# Tuning a nanobody against a Streptomyces peptidase inhibitor

A lysine stands out on the target, a peptidase inhibitor from Streptomyces: it sits in a loop, with another lysine beside it and an arginine close by. Our binder is a 118-residue nanobody. All structures here are modelled, and every effect on binding is judged by computation rather than measured.

Target sequence: MKRVRALRTKVGLISGATVFAGLGLGVTAAPAQAAAYSCPSGSICFYTKDDGGGDRCAWDGDDKDWRNGAIKCSWSADKKVRSVYNNGTSGKAVVYYNDSDYKDRKGCTTKGKKGNLAGTYTLRSHKWVNGC

Starting nanobody: QVKLEESGGGLVQAGGSLRLSCAASGSISSIDDVGWFRQAPGKEREFVADIDFKDGSTYYADSVKGRFTIYRDNYKNTVYLQMNSLKPEDTAVYYCNAYVEAEDESYWGQGTQVTVSS

Here is the predicted structure of the unmutated complex.
């Protein structure tokens, strides 16, 4: 059955000093690392900024409505999507749409591809497909 | 900080036209794109159109493509939405939205009502 998970992640967000316990002396006062195109293996990821930056939402399955259901992409109602990364493991592509229920197709991203979307629009649904 | 002020809404018969205006003030040099959303009674807000300030490209929801035109007047710091061939389904409050990528923030106007009578 569908396993849909959308995670909100800000690239470059600094939340303060972090102490990493290792040998008990491995103190790193505030390592902040911006990881462009952070995306769990097996997922499709969408980002609010170019080059895989900003807030992120991620799914390992289809989602007919990003604003409803067990997984919500909290920023998607108010922010346009600017970049995408298909980090899927099935070989499938992902089609994405401006409206819910797979309406108003805006683009498609094949396995392993990442980059900036051609336009500035919102997205509200996506599904995995055998080919663009 | 960006402030947006919409105007131009009103009552119009089906088949008619309206032009909405979104005047921007404040830190306007930081704006990356300006667009329009709309919200009908009992419905969720939806995307209508956007203009990218970097290259002037425009983007539309399929429901308005061919009928609505978004454009910018750089001199007045104003973005317009020309709405032609209006339908009752276009009845909504229309909101202007400005995006500032450096902040990853959107700014919203107060909304302007468009009512299309059959």
């Amino acid at each position: 059955m569908k396993r849909v998970r959308a995670l909100r992640t800000k690239v470059g967000l600094i939340s303060g000093a972090t102490v990493f316990a290792g040998l008990g002396l491995g103190v790193t006062a505030a390592p902040a690392q911006a990881a462009a195109y952070s995306c769990p293996s097996g997922s499709i990821c969408f980002y609010t900024k170019d080059d895989g930056g900003g807030d992120r939402c991620a799914w390992d399955g289809d989602d007919k409505d990003w604003r409803n259901g067990a997984i919500k992409c909290s920023w998607s109602a108010d922010k346009k999507v600017r970049s995408v990364y298909n980090n899927g493991t099935s070989g499938k592509a992902v089609v994405y749409y401006n409206d819910s229920d797979y309406k108003d197709r805006k683009g498609c991203t094949t396995k392993g591809k990442k980059g900036n979307l051609a336009g500035t629009y919102t997205l509200r649904s996506h599904k995995w497909v055998n080919g663009c | 900080q960006v402030k947006l002020e919409e105007s131009g809404g009103g009552l119009v018969q089906a088949g008619g036209s309206l032009r909405l205006s979104c005047a921007a003030s404040g830190s306007i040099s930081s704006i990356d794109d300006v667009g329009w959303f709309r919200q009908a009674p009992g419905k969720e807000r939806e995307f209508v159109a956007d203009i990218d300030f970097k290259d002037g490209s425009t983007y539309y929801a399929d429901s308005v493509k061919g009928r609505f035109t978004i454009y910018r007047d750089n001199y007045k710091n104003t973005v317009y939405l020309q709405m032609n061939s209006l339908k009752p389904e276009d009845t909504a409050v229309y909101y202007c939205n400005a995006y500032v990528e450096a902040e990853d923030e959107s700014y919203w106007g107060q909304g302007t009502q468009v009512t299309v009578s059959s």

Numbering runs sequentially along each chain, without antibody conventions. That lysine is target K80, and it meets binder D33, D50 and N97. Nearby, the binder's CDR3 lies against target K49 and K79, and its Y59 covers target A118 to Y121. Each step mutates the incumbent, the best design so far.

## Step 1: D104N and S106G

There is reason to expect that D104N with S106G makes binding much weaker. In CDR3, D104 forms a salt bridge with target K79, while S106 only grazes the target. Losing the charge and loosening the backbone could each matter; the variant has no reliable pose to tell us.

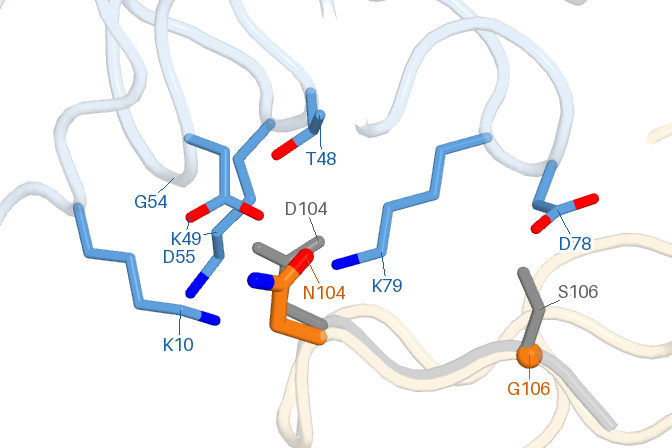
D104N and S106G overlaid on the incumbent's pose near target K49, D78 and K79, with old side chains gray, new ones orange and target residues blue. Throughout, dashed lines are the polar contacts of just the one model drawn; the text counts only contacts that most of the models share.

## Step 2: D33E and E101L

All told, the D33E/E101L variant is predicted to bind far more weakly. D33 in CDR1 pairs with target K80 and R82, and E101 in CDR3 lies against target K49. Glutamate keeps the charge but may overreach, while leucine puts a hydrocarbon in polar surroundings. No dependable pose emerges.

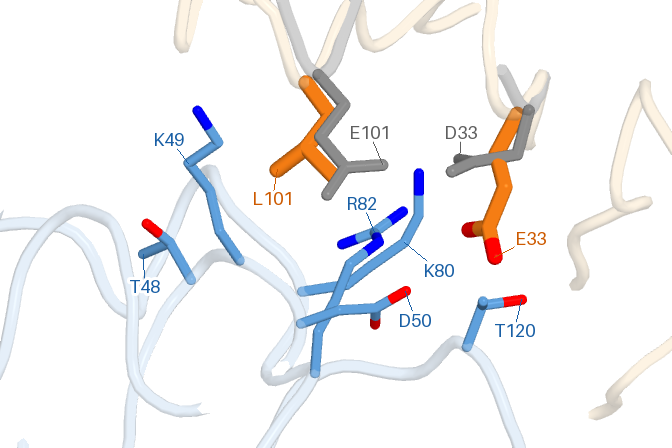
D33E and E101L superposed on the incumbent's pose by target K49, K80 and R82.

## Step 3: Y99L and D104M

The Y99L/D104M variant, built from the incumbent, is computed to be much the weaker binder. In CDR3, Y99 rests on target R82, and both it and D104 hydrogen-bond to target T48. Neither replacement offers an equivalent polar group, and the complex becomes uncertain.

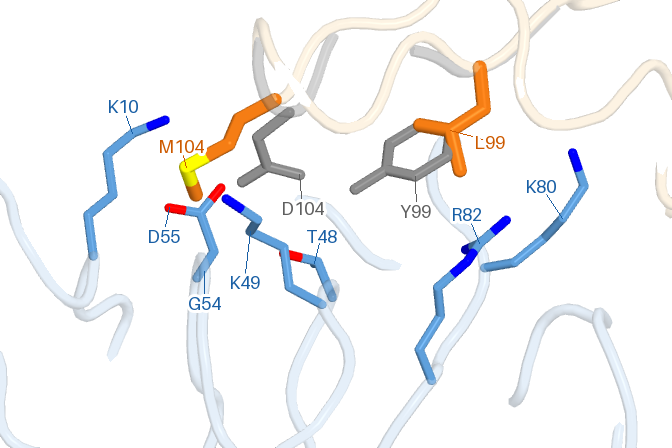
Y99L and D104M placed in the incumbent's pose near target T48, K49 and R82.

## Step 4: I28T and S106P

We can expect I28T with S106P to strengthen binding greatly. Position 28 in CDR1 makes no lasting contact before or after. Unlike serine, P106 packs against target K79, and neighbouring E105 gains a salt bridge to that lysine.

Proline restricts the backbone and may hold CDR3 in a useful shape, though I28T could contribute. The gain comes despite losing the links from binder K54 to target D50, Y99 to target T48, and D104 to target K49. Both mutations are carried forward.

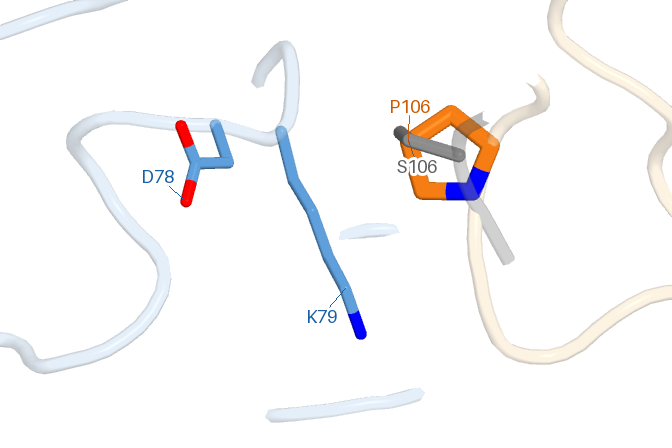
S106P beside target D78 and K79.

## Step 5: V34T and D52L

On balance, the V34T/D52L variant is predicted to bind more strongly. Position 34 in CDR1 stays clear of the target, and position 52 in CDR2 only brushes target T120 with either side chain. The contacts do not explain the gain. This variant becomes the incumbent.

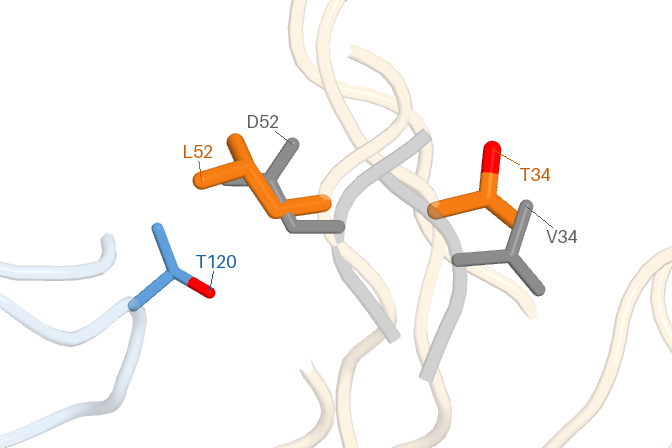
V34T and D52L, shown with target T120.

## Step 6: E103Y and E105D

Next comes E103Y with E105D, modelled as about equal to the incumbent in binding. In CDR3, D105 preserves the salt bridge to target K79, so a shorter acid seems adequate. Y103 merely grazes target K49, where E103 makes a backbone hydrogen bond. Neither mutation is kept.

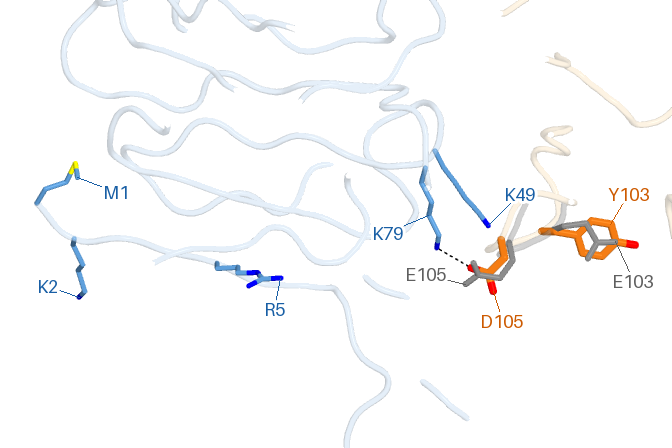
E103Y and E105D near target K49 and K79.

## Step 7: D50E and P106A

D50E with P106A is expected to weaken binding sharply. Binder D50 in CDR2 forms a salt bridge with target K80 and a hydrogen bond with T120, an arrangement a longer acid may not fit. Alanine also removes the proline ring from target K79. The variant cannot be placed with confidence.

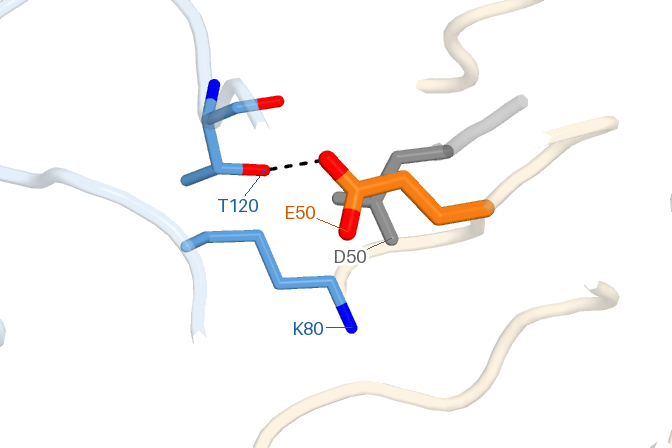
D50E beside target K80 and T120.

## Step 8: Y99W and A102R

Overall, the Y99W/A102R variant is computed to bind far more weakly. Tryptophan enlarges the CDR3 ring resting on target R82, and arginine adds positive charge near a basic surface, where A102 has no stable contact. Crowding or repulsion is plausible, but no trustworthy pose is available.

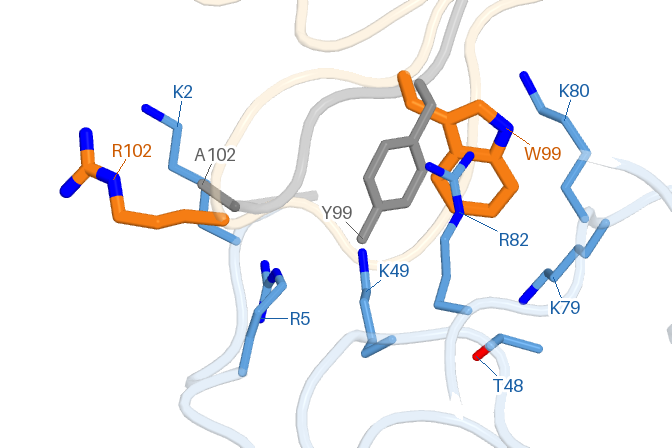
Y99W and A102R overlaid on the incumbent's pose near target K49, K79 and R82.

## Step 9: L52G and N97K

Made from the incumbent, L52G/N97K is by far the weaker predicted binder. N97 in CDR3 hydrogen-bonds to target K80, which a lysine would probably repel. Glycine removes a side chain that hardly meets the target but may support CDR2. The docking is left unresolved.

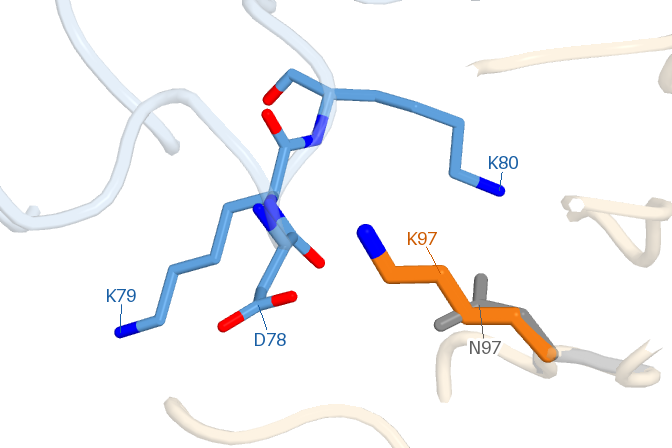
N97K superposed on the incumbent's pose by target D78, K79 and K80.

## Step 10: D33S and Y99N

There are grounds to expect much weaker binding from D33S with Y99N. Serine cannot reproduce D33's salt bridges to target K80 and R82, and asparagine lacks the ring that Y99 lays on R82. That arginine stands to lose on both sides, and no convincing pose results.

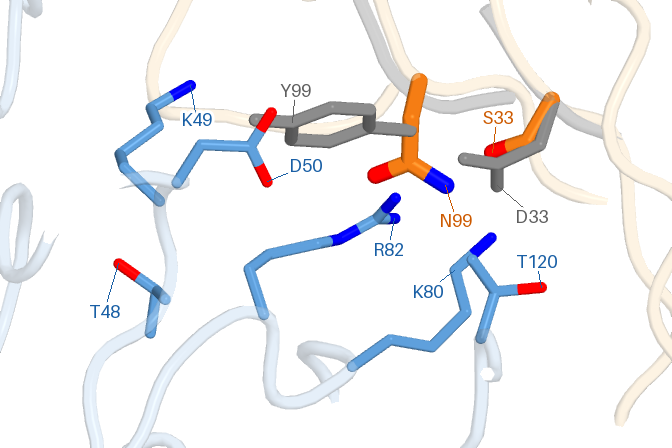
D33S and Y99N placed in the incumbent's pose around target K80 and R82.

## Step 11: Y59M and P106I

Taken together, Y59M and P106I are predicted to give far weaker binding. Y59 in CDR2 covers target A118 to Y121 and hydrogen-bonds to the A118 backbone. Methionine has neither ring nor hydroxyl, and isoleucine lacks proline's backbone constraint. With the pose uncertain, either could be responsible.

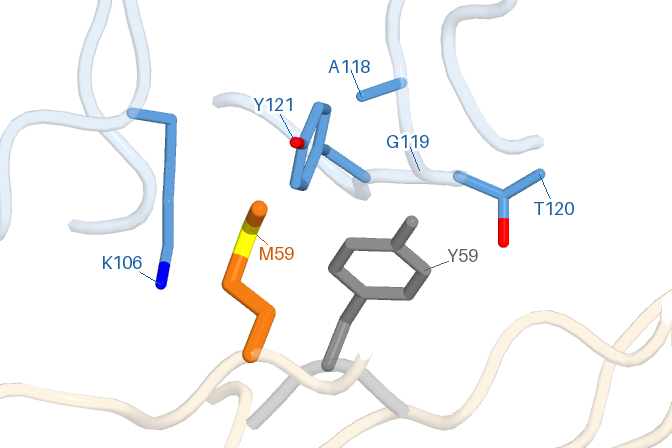
Y59M next to target A118 through Y121.

## Step 12: Y59F and Y99W

The Y59F/Y99W variant is modelled as a much weaker binder than the incumbent. F59 still lies on target A118 and G119 but loses the hydrogen bond and the packing against T120 and Y121. W99 keeps target R82 and reaches K49, while binder E103 loses its bond to K49. The hydroxyl of Y59 may help seat its ring, although W99 clouds that inference.

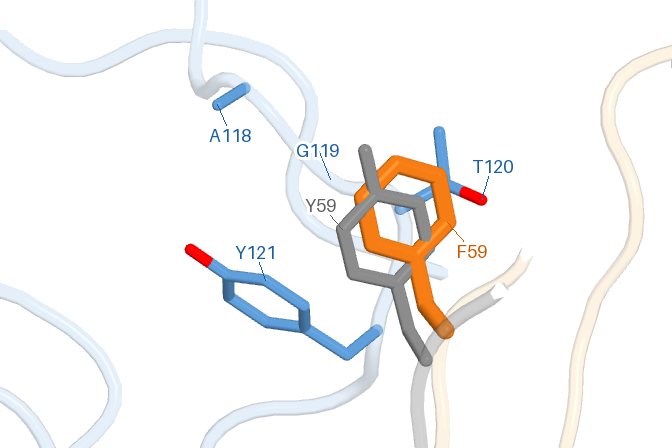
Y59F against target A118 through Y121.

## Step 13: D50L and E103W

We should expect D50L with E103W to reduce binding steeply. Leucine resembles aspartate in shape but can neither pair with target K80 nor hydrogen-bond to T120. Since position 103 accepts a tyrosine in step 6, D50L is the likelier cause, though there is no reliable pose to inspect.

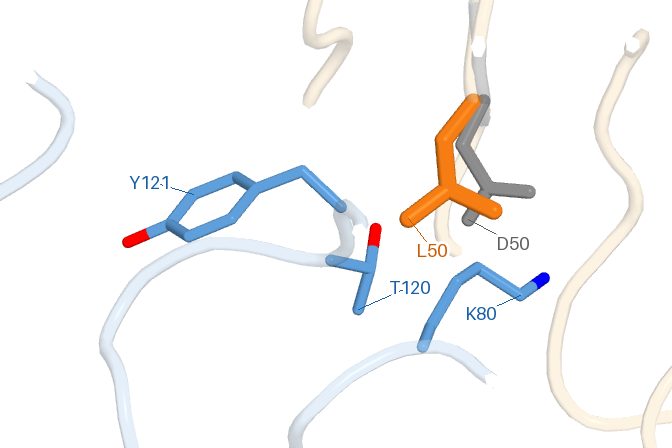
D50L overlaid on the incumbent's pose by target K80, T120 and Y121.

## Step 14: N97V and E103K

All told, N97V/E103K is computed to bind much more weakly. The nanobody adopts a different pose, in which V97 meets target L7 instead of K80, and K103 has no lasting contact. Removing a hydrogen-bond partner and reversing a charge may both disfavor the original site.

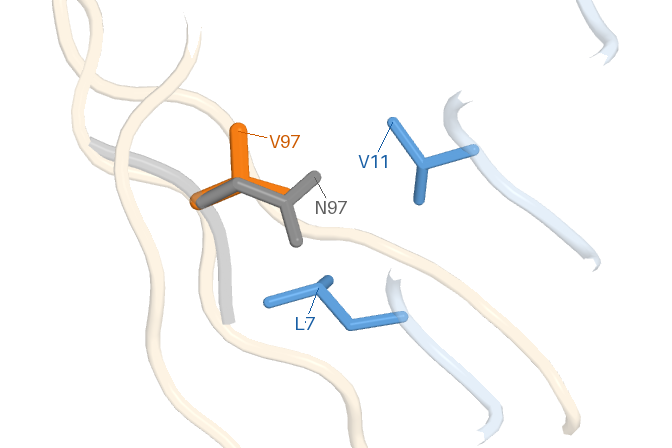
N97V near target L7 and V11, with the old binder superposed on the new pose.

## Step 15: Y59N and E105K

From the incumbent we make Y59N/E105K, a far weaker binder in the prediction. Asparagine is probably too small to cover target A118 to Y121, and lysine replaces the acid paired with target K79 with a like charge. The variant finds no well-defined placement.

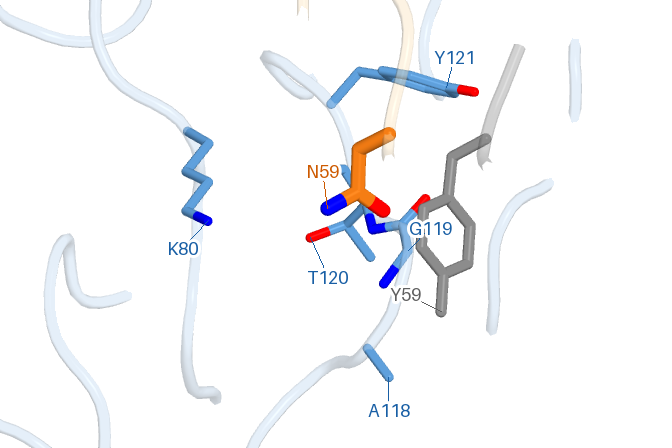
Y59N near target K80 and A118 through Y121.

## Step 16: Y99G and A102V

Y99G with A102V can be expected to weaken binding. G99 no longer touches target R82, binder D33 loses its salt bridge there, and V102, like alanine, makes no persistent contact. New links form from binder F37 to target K80, V100 to target K49, and E101 to target D50. They may partly compensate, so Y99 looks helpful without being essential for docking.

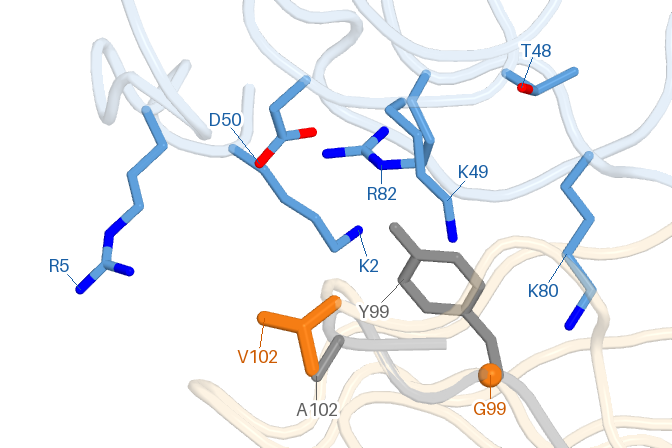
Y99G and A102V near target K49, D50, K80 and R82.

## Step 17: D50S and E103D

In sum, the D50S/E103D variant is predicted to bind far more weakly. S50 retains the hydrogen bond to target T120 but loses the salt bridge to K80, and packing on T120 passes from binder Y59 to L52. Because D103 keeps its backbone bond to target K49, the missing charge at 50 is the stronger suspect.

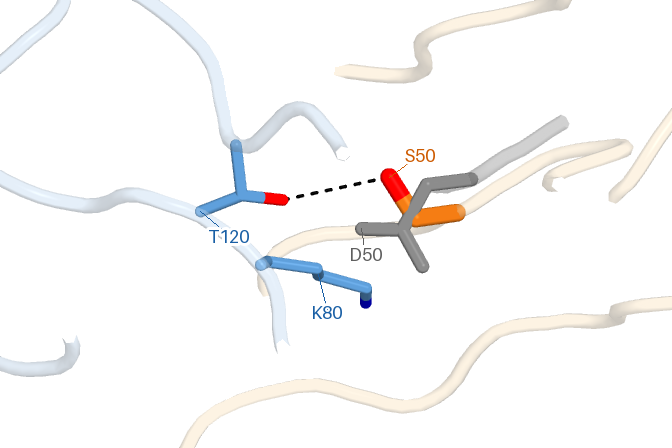
D50S beside target K80 and T120.

## Step 18: Y99I and D104R

Against the incumbent, Y99I/D104R is computed to be much the weaker binder. Isoleucine removes the flat ring from target R82. In the incumbent, D104 makes a backbone hydrogen bond to target K79, and arginine may be unwelcome beside that lysine. The pose is too uncertain to check.

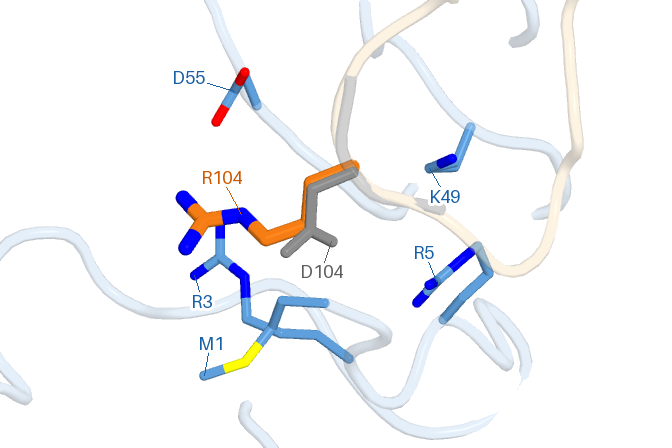
D104R placed in the incumbent's pose near target R5, K49 and D55.

## What the target wants

The best design comes from step 5 and carries I28T, V34T, D52L and S106P. Its modelled interface is confident, and its predicted binding is far stronger than at the start.

Final nanobody: QVKLEESGGGLVQAGGSLRLSCAASGSTSSIDDTGWFRQAPGKEREFVADILFKDGSTYYADSVKGRFTIYRDNYKNTVYLQMNSLKPEDTAVYYCNAYVEAEDEPYWGQGTQVTVSS

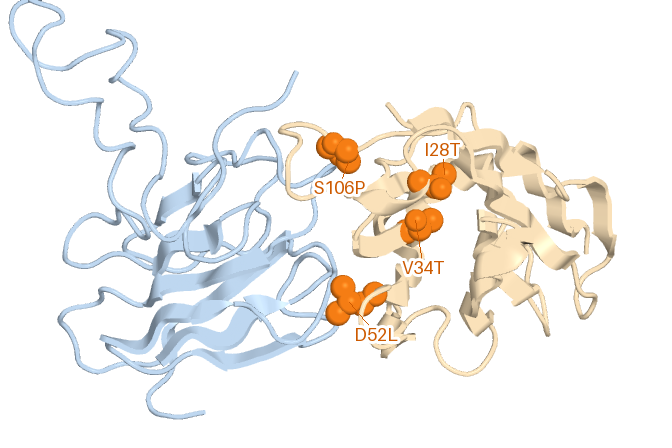
The whole final complex, with the target pale blue, the binder pale orange and the mutated side chains as orange spheres.

The predictions favor acids facing the target's basic residues: binder D33 at K80 and R82, D50 at K80, and E105 at K79, where aspartate also appears tolerated. They favor a neutral polar N97 beside target K80, tyrosine at 59 over the A118 loop, tyrosine at 99 on R82, and proline at 106 against K79.

The framework contributes too, though it is never varied. Binder E44 pairs with target R67 and R124, R45 pairs with D78, F37 and F47 pack on T122, and W108 rests on D78.

The predictions argue against adding positive charge to CDR3, resizing or neutralizing the binder's D33 and D50, and replacing Y59, Y99 or P106. Since mutations always come in pairs, each of these preferences remains an inference.